The target is a bacterial KTSC domain-containing protein: MKRRPVSSSSLASVGYDEPTSTLEIEFTSGSVYQYFDVPAEVYSDLMSASCLGRFFSRRVRGRYRYLPL

The starting antibody Fv, with its heavy (HC) and light (LC) chains each numbered sequentially, is: VH: QVQLQQSGPGLVKPSQTLSLTCGISGDSISRKHVVWNWLRQSPSRGLEWLGRTLYYKGWKNDYAVSMKSRITINPDTSRNQFSLQLNSVTPEDTAVYYCARIVVGSSKDYVAGFAVWGRGTLVTVSS VL: QSVLTQPPSASGTPGQRVTISCSGSSSNIEQTQVNWYQQVPGKPPKLLIYYNDKRPSGVSDRFSGSKSGTSASLAISGLQSEDEADYYCEAWDESLRAYVFGGGTKLTVL

Co-folded model of the target and the binder:
Amino acid sequence: MKRRPVSSSSLASVGYDEPTSTLEIEFTSGSVYQYFDVPAEVYSDLMSASCLGRFFSRRVRGRYRYLPL
Amino acid sequence: QVQLQQSGPGLVKPSQTLSLTCGISGDSISRKHVVWNWLRQSPSRGLEWLGRTLYYKGWKNDYAVSMKSRITINPDTSRNQFSLQLNSVTPEDTAVYYCARIVVGSSKDYVAGFAVWGRGTLVTVSS
Amino acid sequence: QSVLTQPPSASGTPGQRVTISCSGSSSNIEQTQVNWYQQVPGKPPKLLIYYNDKRPSGVSDRFSGSKSGTSASLAISGLQSEDEADYYCEAWDESLRAYVFGGGTKLTVL
Repeated sequence: MKRRPVSSSSLASVGYDEPTSTLEIEFTSGSVYQYFDVPAEVYSDLMSASCLGRFFSRRVRGRYRYLPL
Repeated sequence: QVQLQQSGPGLVKPSQTLSLTCGISGDSISRKHVVWNWLRQSPSRGLEWLGRTLYYKGWKNDYAVSMKSRITINPDTSRNQFSLQLNSVTPEDTAVYYCARIVVGSSKDYVAGFAVWGRGTLVTVSS
Repeated sequence: QSVLTQPPSASGTPGQRVTISCSGSSSNIEQTQVNWYQQVPGKPPKLLIYYNDKRPSGVSDRFSGSKSGTSASLAISGLQSEDEADYYCEAWDESLRAYVFGGGTKLTVL
């Protein structure tokens, strides 16, 4: 999965694979997580958010099954 | 049905290397979104995660910080198994050792957490 | 000691409801999901609850889980003698980069 750099205090890059509905986030700490069964509209809203870190905390964290990489 | 079949010696002398193997039947070690783990359990320490191996842009191994100076986990794709090597053992390493599988992703079979376990191998470290 | 804190024992009579607590921190339970395991002597742990409150196929609906903040709870309703076992909570801890477990709770059915 290819990730795109983002401007955020907590997120470093974000990738999305629509065929598998998999969101992949690299945090500024260097940790990488995959999130599963993430709808494409959630990814689109994340990338359009005024504050990506807050969107992640409110709409992604704790809401999807995940794999810490 | 997925089964994990453990093998290895039950008695190891102090300062030697503990070696265990976990064979996989009914699944492939190379399957996407699968994590292969070693854990142990003792009366004094309880359940303890030791480390894992998974395939993400190559084979990736992660170890508990307390173990990383002594532990090696190796995937073996040709034999469909993965191994544990723990160097320089002491009596405090006496435990029942388990291998276990985590499956994540969008498969209907995925259940976060350790859903499939080996039967366990008691390893005693004694002179 | 264990990274997650559980009471060492719990007890109840048949038909009662029993709860087992699991206390963690902002580096584990607060940010992640909690799993629960049942273990009878001589066998490996069995996954009982995953993703805070989900039951695997074949697990009775007498078992339920919940999470709030840095704590989680396992509830067993309609207690039966076969529920006598050890119970463990587990979560991913991002600070340690490890799966961490509670110390276990020995449940006795009186």

All structures and binding changes here are computed predictions, not measurements.

The first design combines HC R52K and S106N with LC Y51R and W92F. HC Arg52 hydrogen-bonds to the target's Pro68 backbone, and HC Ser106 grazes its Thr20 and Asp37. LC Tyr51 bonds to the target backbone from Arg63 to Arg65, and LC Trp92 to target Tyr33. The predicted effect is negative. HC Lys52 keeps its bond and HC Asn106 gains one, but both LC replacements lose theirs. LC Arg51 also sits beside target Arg65, where like charges probably repel.

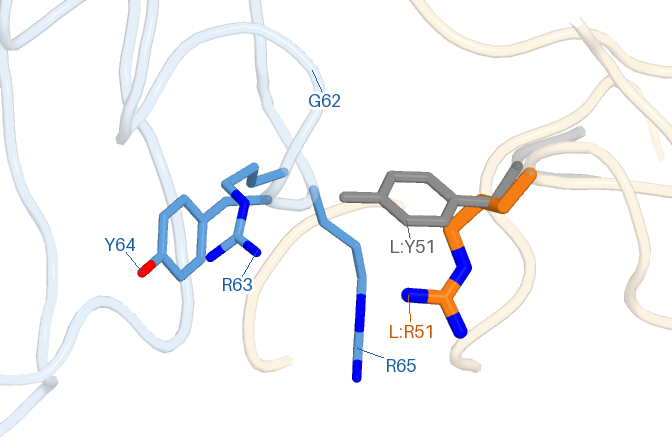
LC Y51R beside target Gly62 to Arg65, with the old side chain gray, the new one orange and target residues blue. The close-ups each come from a single predicted structure, whose polar contacts are dashed; the discussion ignores those that don't recur across predictions.

Again from the start come HC Y56M, K57E and G105M with LC R97N. HC Tyr56 bonds to target Arg3 and Glu24, HC Lys57 lies near that arginine, HC Gly105 skims target Phe36, and LC Arg97 bonds to the target's Leu69 backbone. The calculation strongly disfavors the set. No reliable pose emerges, so contacts cannot explain why.

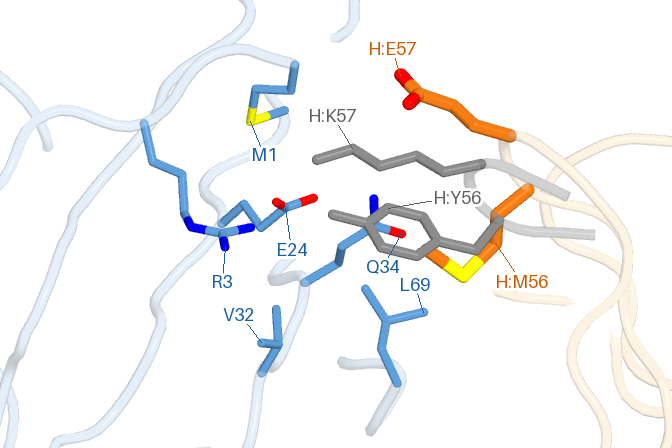
HC Y56M and K57E overlaid on the earlier pose, near target Met1, Arg3 and Glu24.

The next design joins HC Y110D to LC T32N, Y51R and R97G. HC Tyr110 bonds to target Asp37, LC Thr32 rests against target Tyr66, and LC Tyr51 and Arg97 hold the target backbone. It is predicted to impair binding. LC Asn32 gains a bond to target Tyr66, but the other three positions lose theirs, as does LC Glu94, which likely outweighs the gain.

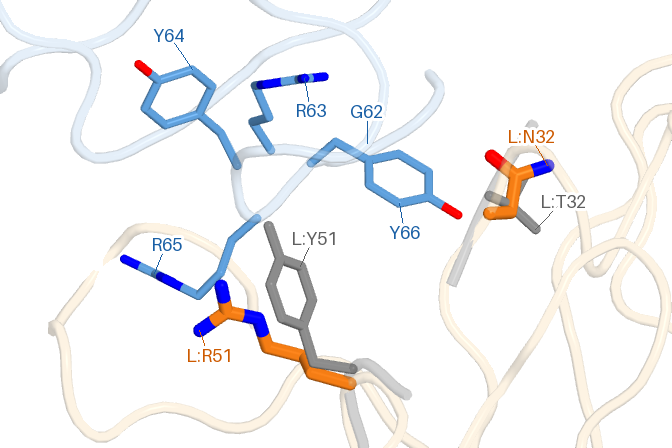
LC Y51R and T32N with target Gly62 to Tyr66.

HC H33A, R52L and V104W are tried with LC W92F. HC His33 and Val104 both touch target Phe36, while HC Arg52 and LC Trp92 meet target Pro68. The predicted effect is strongly negative, and the complex is too uncertain to assign a cause.

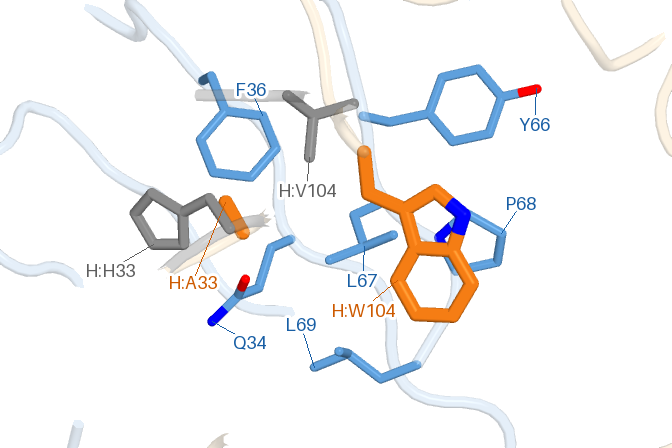
HC V104W and H33A overlaid on the earlier pose, near target Phe36 and Leu67.

Another design has HC G105S and Y110D with LC Y51D and R97V. The glycine and both tyrosines border target Arg65, and LC Arg97 holds the target's terminal Leu69. The calculation disfavors it, leaving the start as the best design so far. LC Asp51 forms a salt bridge with target Arg65, but matching charge apparently cannot repay the hydrogen bonds lost at LC positions 51, 94 and 97.

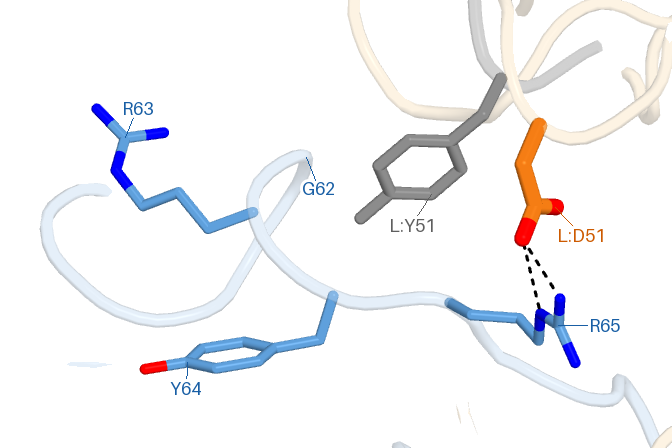
LC Y51D with target Gly62 to Arg65.

HC R52W and G105K replace the arginine bonded to target Pro68 and the glycine near target Phe36 and Arg65. The pair is predicted to impair binding severely. Both add bulk, but without a dependable pose, crowding is only a guess.

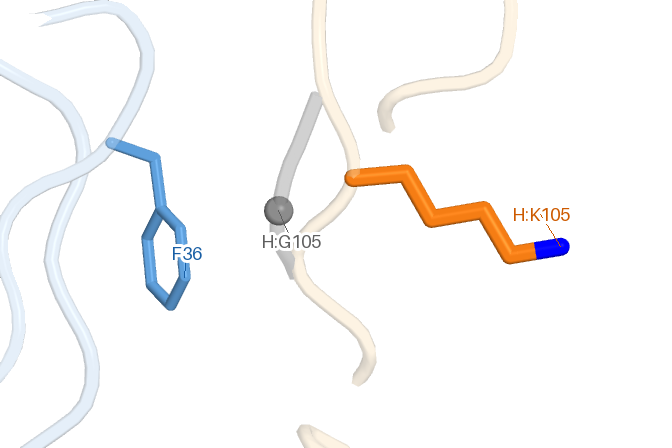
HC G105K beside target Phe36.

HC A112D and LC Q31G alter an alanine with no steady contact and a glutamine that brushes target Arg61. This is predicted to improve binding, and both mutations are carried forward. HC Asp112 forms a salt bridge with target Arg65, and LC Gly31 bonds backbone to backbone with target Gly62. The acid plausibly helps by pairing the arginine without replacing LC Tyr51, and glycine may let its loop approach closer, though neither is tested alone.

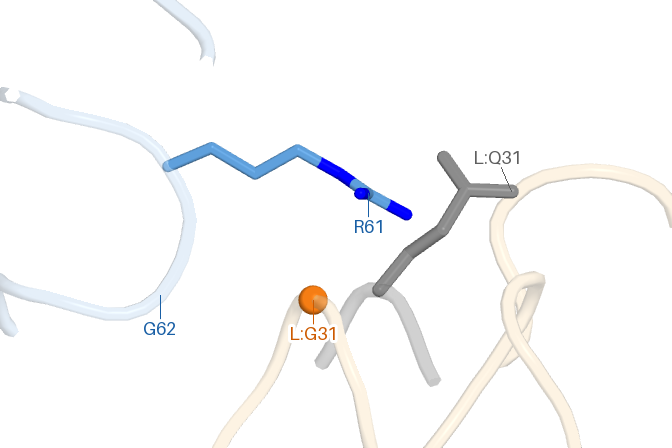
LC Q31G with target Arg61 and Gly62.

Onto this go HC L54S, S106Y and Y110W with LC Y51F. HC Leu54 lightly touches target Leu67 and Leu69, HC Ser106 and Tyr110 graze target Arg65, and LC Tyr51 bonds to the target's Arg63 backbone. The design is disfavored by the calculation. HC Tyr106 gains packing against target Thr20 and Phe36, but HC Ser54 loses contact. LC Phe51 still packs yet lacks a hydroxyl for bonding, which may contribute to the decline.

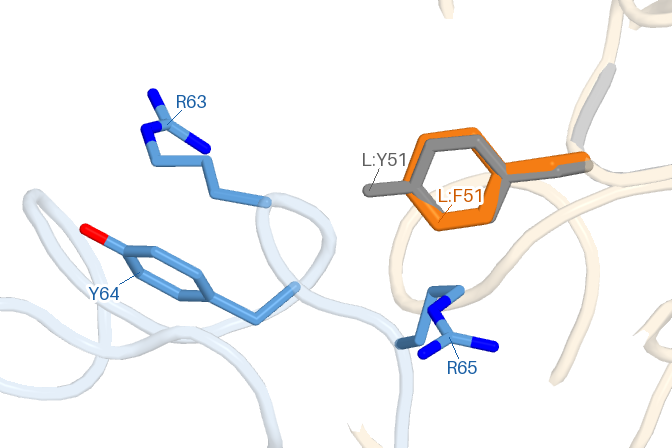
LC Y51F with target Arg63, Tyr64 and Arg65.

HC Y110Q and LC G31R change the tyrosine grazing target Arg65 and the glycine bonded to target Gly62. Predicted binding is about the same, and neither is kept. HC Gln110 remains peripheral, while LC Arg31 loses the backbone bond and lies against target Arg61. That packing may offset the like charges, so glycine seems dispensable.

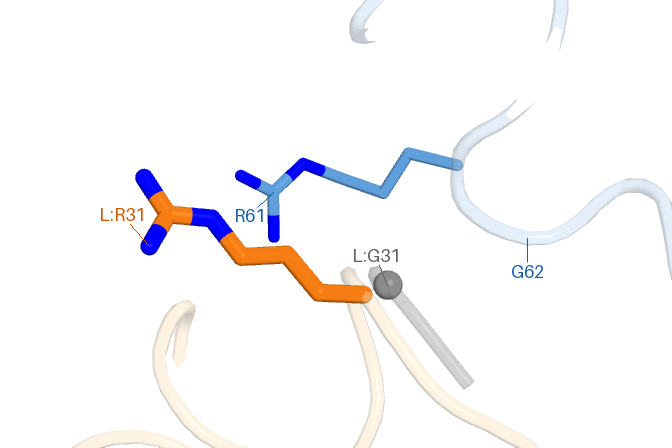
LC G31R with target Arg61 and Gly62.

Next are HC S107Q and LC S26D. The HC serine skims target Asp37 and Arg65, and the LC serine's backbone bonds to target Arg61. The predicted effect is neutral, and both serines stay. LC Asp26 makes the same bond, which presumably depends little on the side chain.

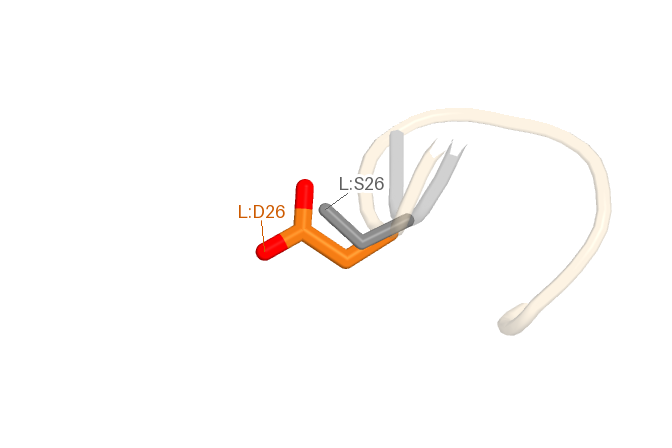
LC S26D, with no target residue close enough to draw.

HC Y56H and S107G replace the tyrosine bonded to target Glu24 and that same peripheral HC serine. The calculation shows no clear preference, so the best design so far stands. HC His56 still touches target Leu69 but drops the bond, while the HC Gly107 backbone bonds to target Asp37 and Arg65, perhaps in compensation.

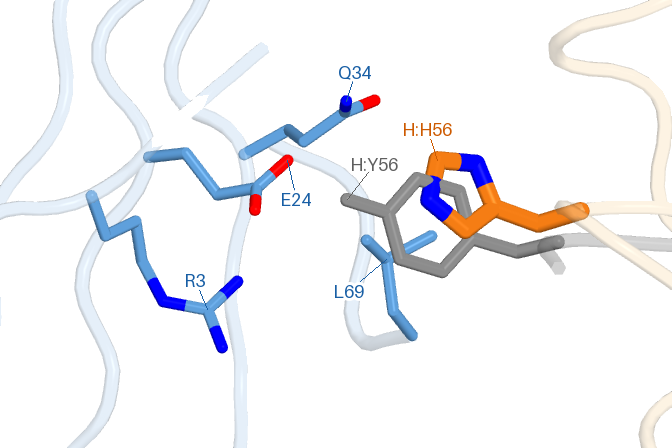
HC Y56H with target Arg3, Glu24, Gln34 and Leu69.

HC V35L, K60L and Y110E accompany LC W92I. The HC residues brush target Leu67, Leu69 and Arg65 respectively, while LC Trp92 bonds to target Tyr33 and lies against target Tyr66 and Pro68. A large loss of binding is predicted. HC Leu35 packs more closely, but the pose shifts and LC Ile92 cannot make the hydrogen bond, suggesting that tryptophan helps position the antibody.

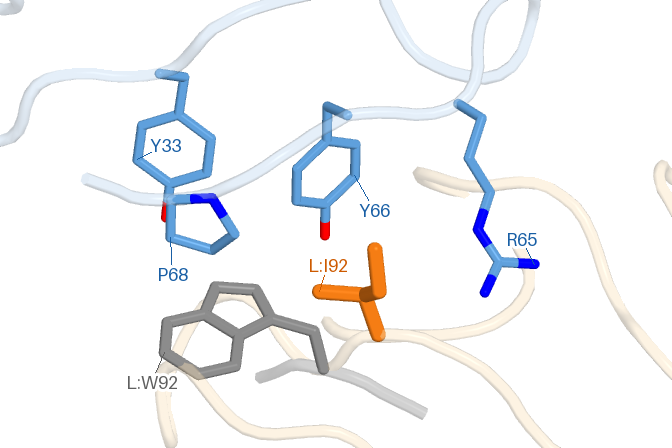
LC W92I with target Tyr33, Arg65, Tyr66 and Pro68.

HC Y56Q and LC Y51L exchange the tyrosines bonded to the target's Glu24 and Arg63 backbone. The calculation strongly disfavors this pair. HC Gln56 bonds to target Gln34 instead and leaves target Leu69, while LC Leu51 keeps only its packing against target Arg65. Each tyrosine probably supplies a mix of broad surface and polar tip that its replacement cannot match.

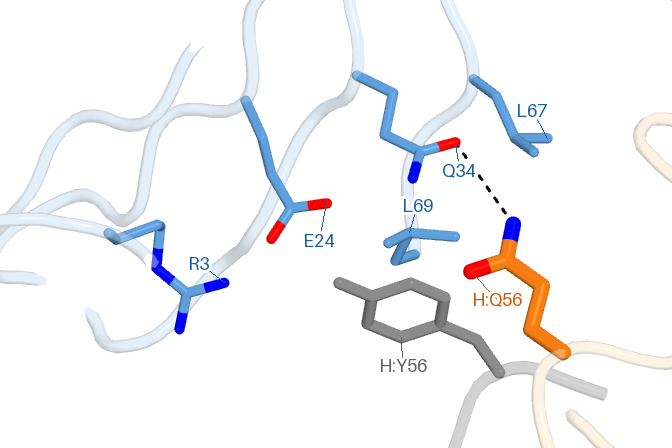
HC Y56Q near target Glu24, Gln34 and Leu69.

HC H33M and R52E change the histidine contacting target Gln34 and Phe36 and the arginine bonded to target Pro68. The predicted effect is sharply negative, with no trustworthy pose. Glutamate cannot donate a hydrogen bond to a backbone carbonyl, a possible cause shared with the earlier leucine and tryptophan at HC position 52.

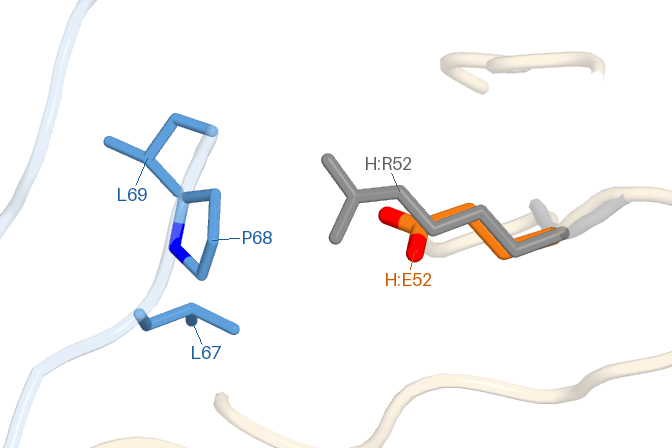
HC R52E overlaid on the earlier pose, near target Leu67, Pro68 and Leu69.

HC H33R and Y110H come with LC Q33F and R97F. HC His33 meets target Gln34 and Phe36, and HC Tyr110 grazes target Arg65. LC Gln33 bonds to the target backbone at Gly62 and Tyr64, and LC Arg97 to target Ser31 and Leu69. The calculation favors this design, and all four mutations are kept. LC Phe33 lies across target Gly62, Arg63, Tyr64 and Tyr66, and LC Phe97 against target Tyr33 and Pro68. HC Arg33 bonds to target Thr22, while HC His110 has no steady contact. Aromatic packing plausibly outweighs the lost polar contacts, including the HC Asp112 salt bridge, but no single mutation can be credited.

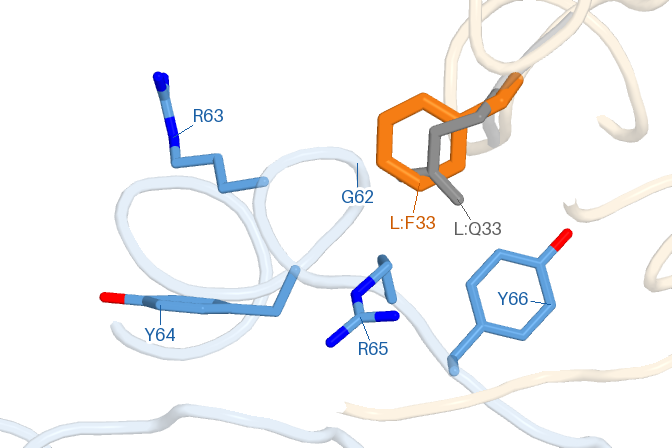
LC Q33F with target Gly62 to Tyr66.

LC W92Y and E94Q then replace the tryptophan bonded to target Tyr33 and a glutamate now paired with target Arg61. They are predicted to impair binding greatly. LC Tyr92 keeps the packing without the bond, and LC Gln94 rests on target Tyr33 without a salt bridge. Either loss could be responsible, as could contacts lost at HC positions 56 and 57.

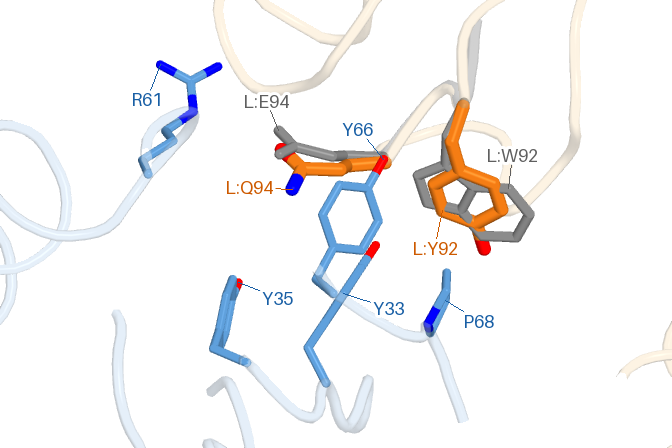
LC W92Y and E94Q near target Tyr33, Arg61, Tyr66 and Pro68.

HC V34T and K57E change a valine with no steady contact and a lysine bonded to the target's Met1 backbone. The predicted effect is positive, and both are kept. HC Thr34 stays out of contact, HC Glu57 also bonds to target Met1, and HC Tyr56 gains contacts with target Met1 and Glu24. An acid may better suit the region around target Arg3, though no salt bridge appears and the contacts leave the cause open.

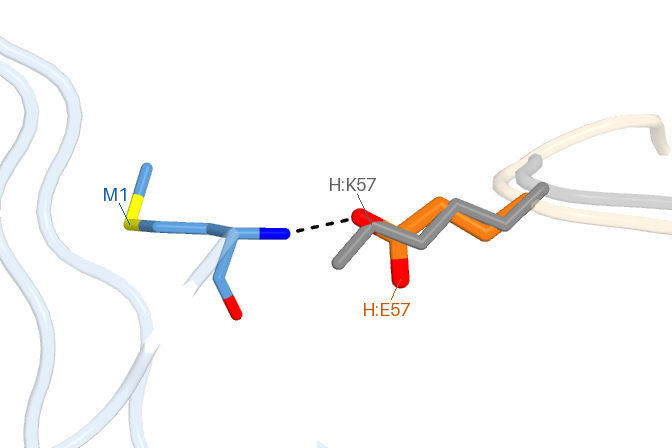
HC K57E beside target Met1.

This design is the best overall and is predicted to bind far better than the start: VH: QVQLQQSGPGLVKPSQTLSLTCGISGDSISRKRTVWNWLRQSPSRGLEWLGRTLYYEGWKNDYAVSMKSRITINPDTSRNQFSLQLNSVTPEDTAVYYCARIVVGSSKDHVDGFAVWGRGTLVTVSS VL: QSVLTQPPSASGTPGQRVTISCSGSSSNIEGTFVNWYQQVPGKPPKLLIYYNDKRPSGVSDRFSGSKSGTSASLAISGLQSEDEADYYCEAWDESLFAYVFGGGTKLTVL

It carries HC H33R, V34T, K57E, Y110H and A112D, and LC Q31G, Q33F and R97F.

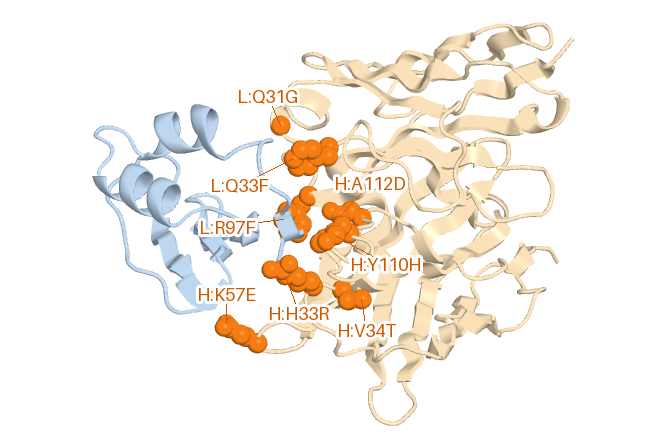
The final complex, with the target pale blue, the antibody pale orange and side chains that differ from the start as orange spheres.

Against this target, the predictions favor aromatic packing secured by hydrogen bonds. LC Phe33 covers the target's Gly62 to Tyr64 and Tyr66, while LC Trp92 and Phe97 meet its Tyr33 and Pro68. HC Arg52 donates a bond to the target's Pro68 backbone, HC Tyr56 spans its Glu24, Gln34 and Leu69, and HC Arg33 and Val104 cover its Phe36. LC Tyr51 lies against target Arg65, although its early backbone bonds are gone. Acids at HC 57, HC 112 and LC 94 appear to suit this arginine-rich surface, while HC 107, HC 110, LC 26 and LC 31 tolerate some variety.

The predictions argue against replacing HC Arg52, LC Tyr51 or LC Trp92. Every design that does so is disfavored, even with a similar side chain, though each also carries other mutations.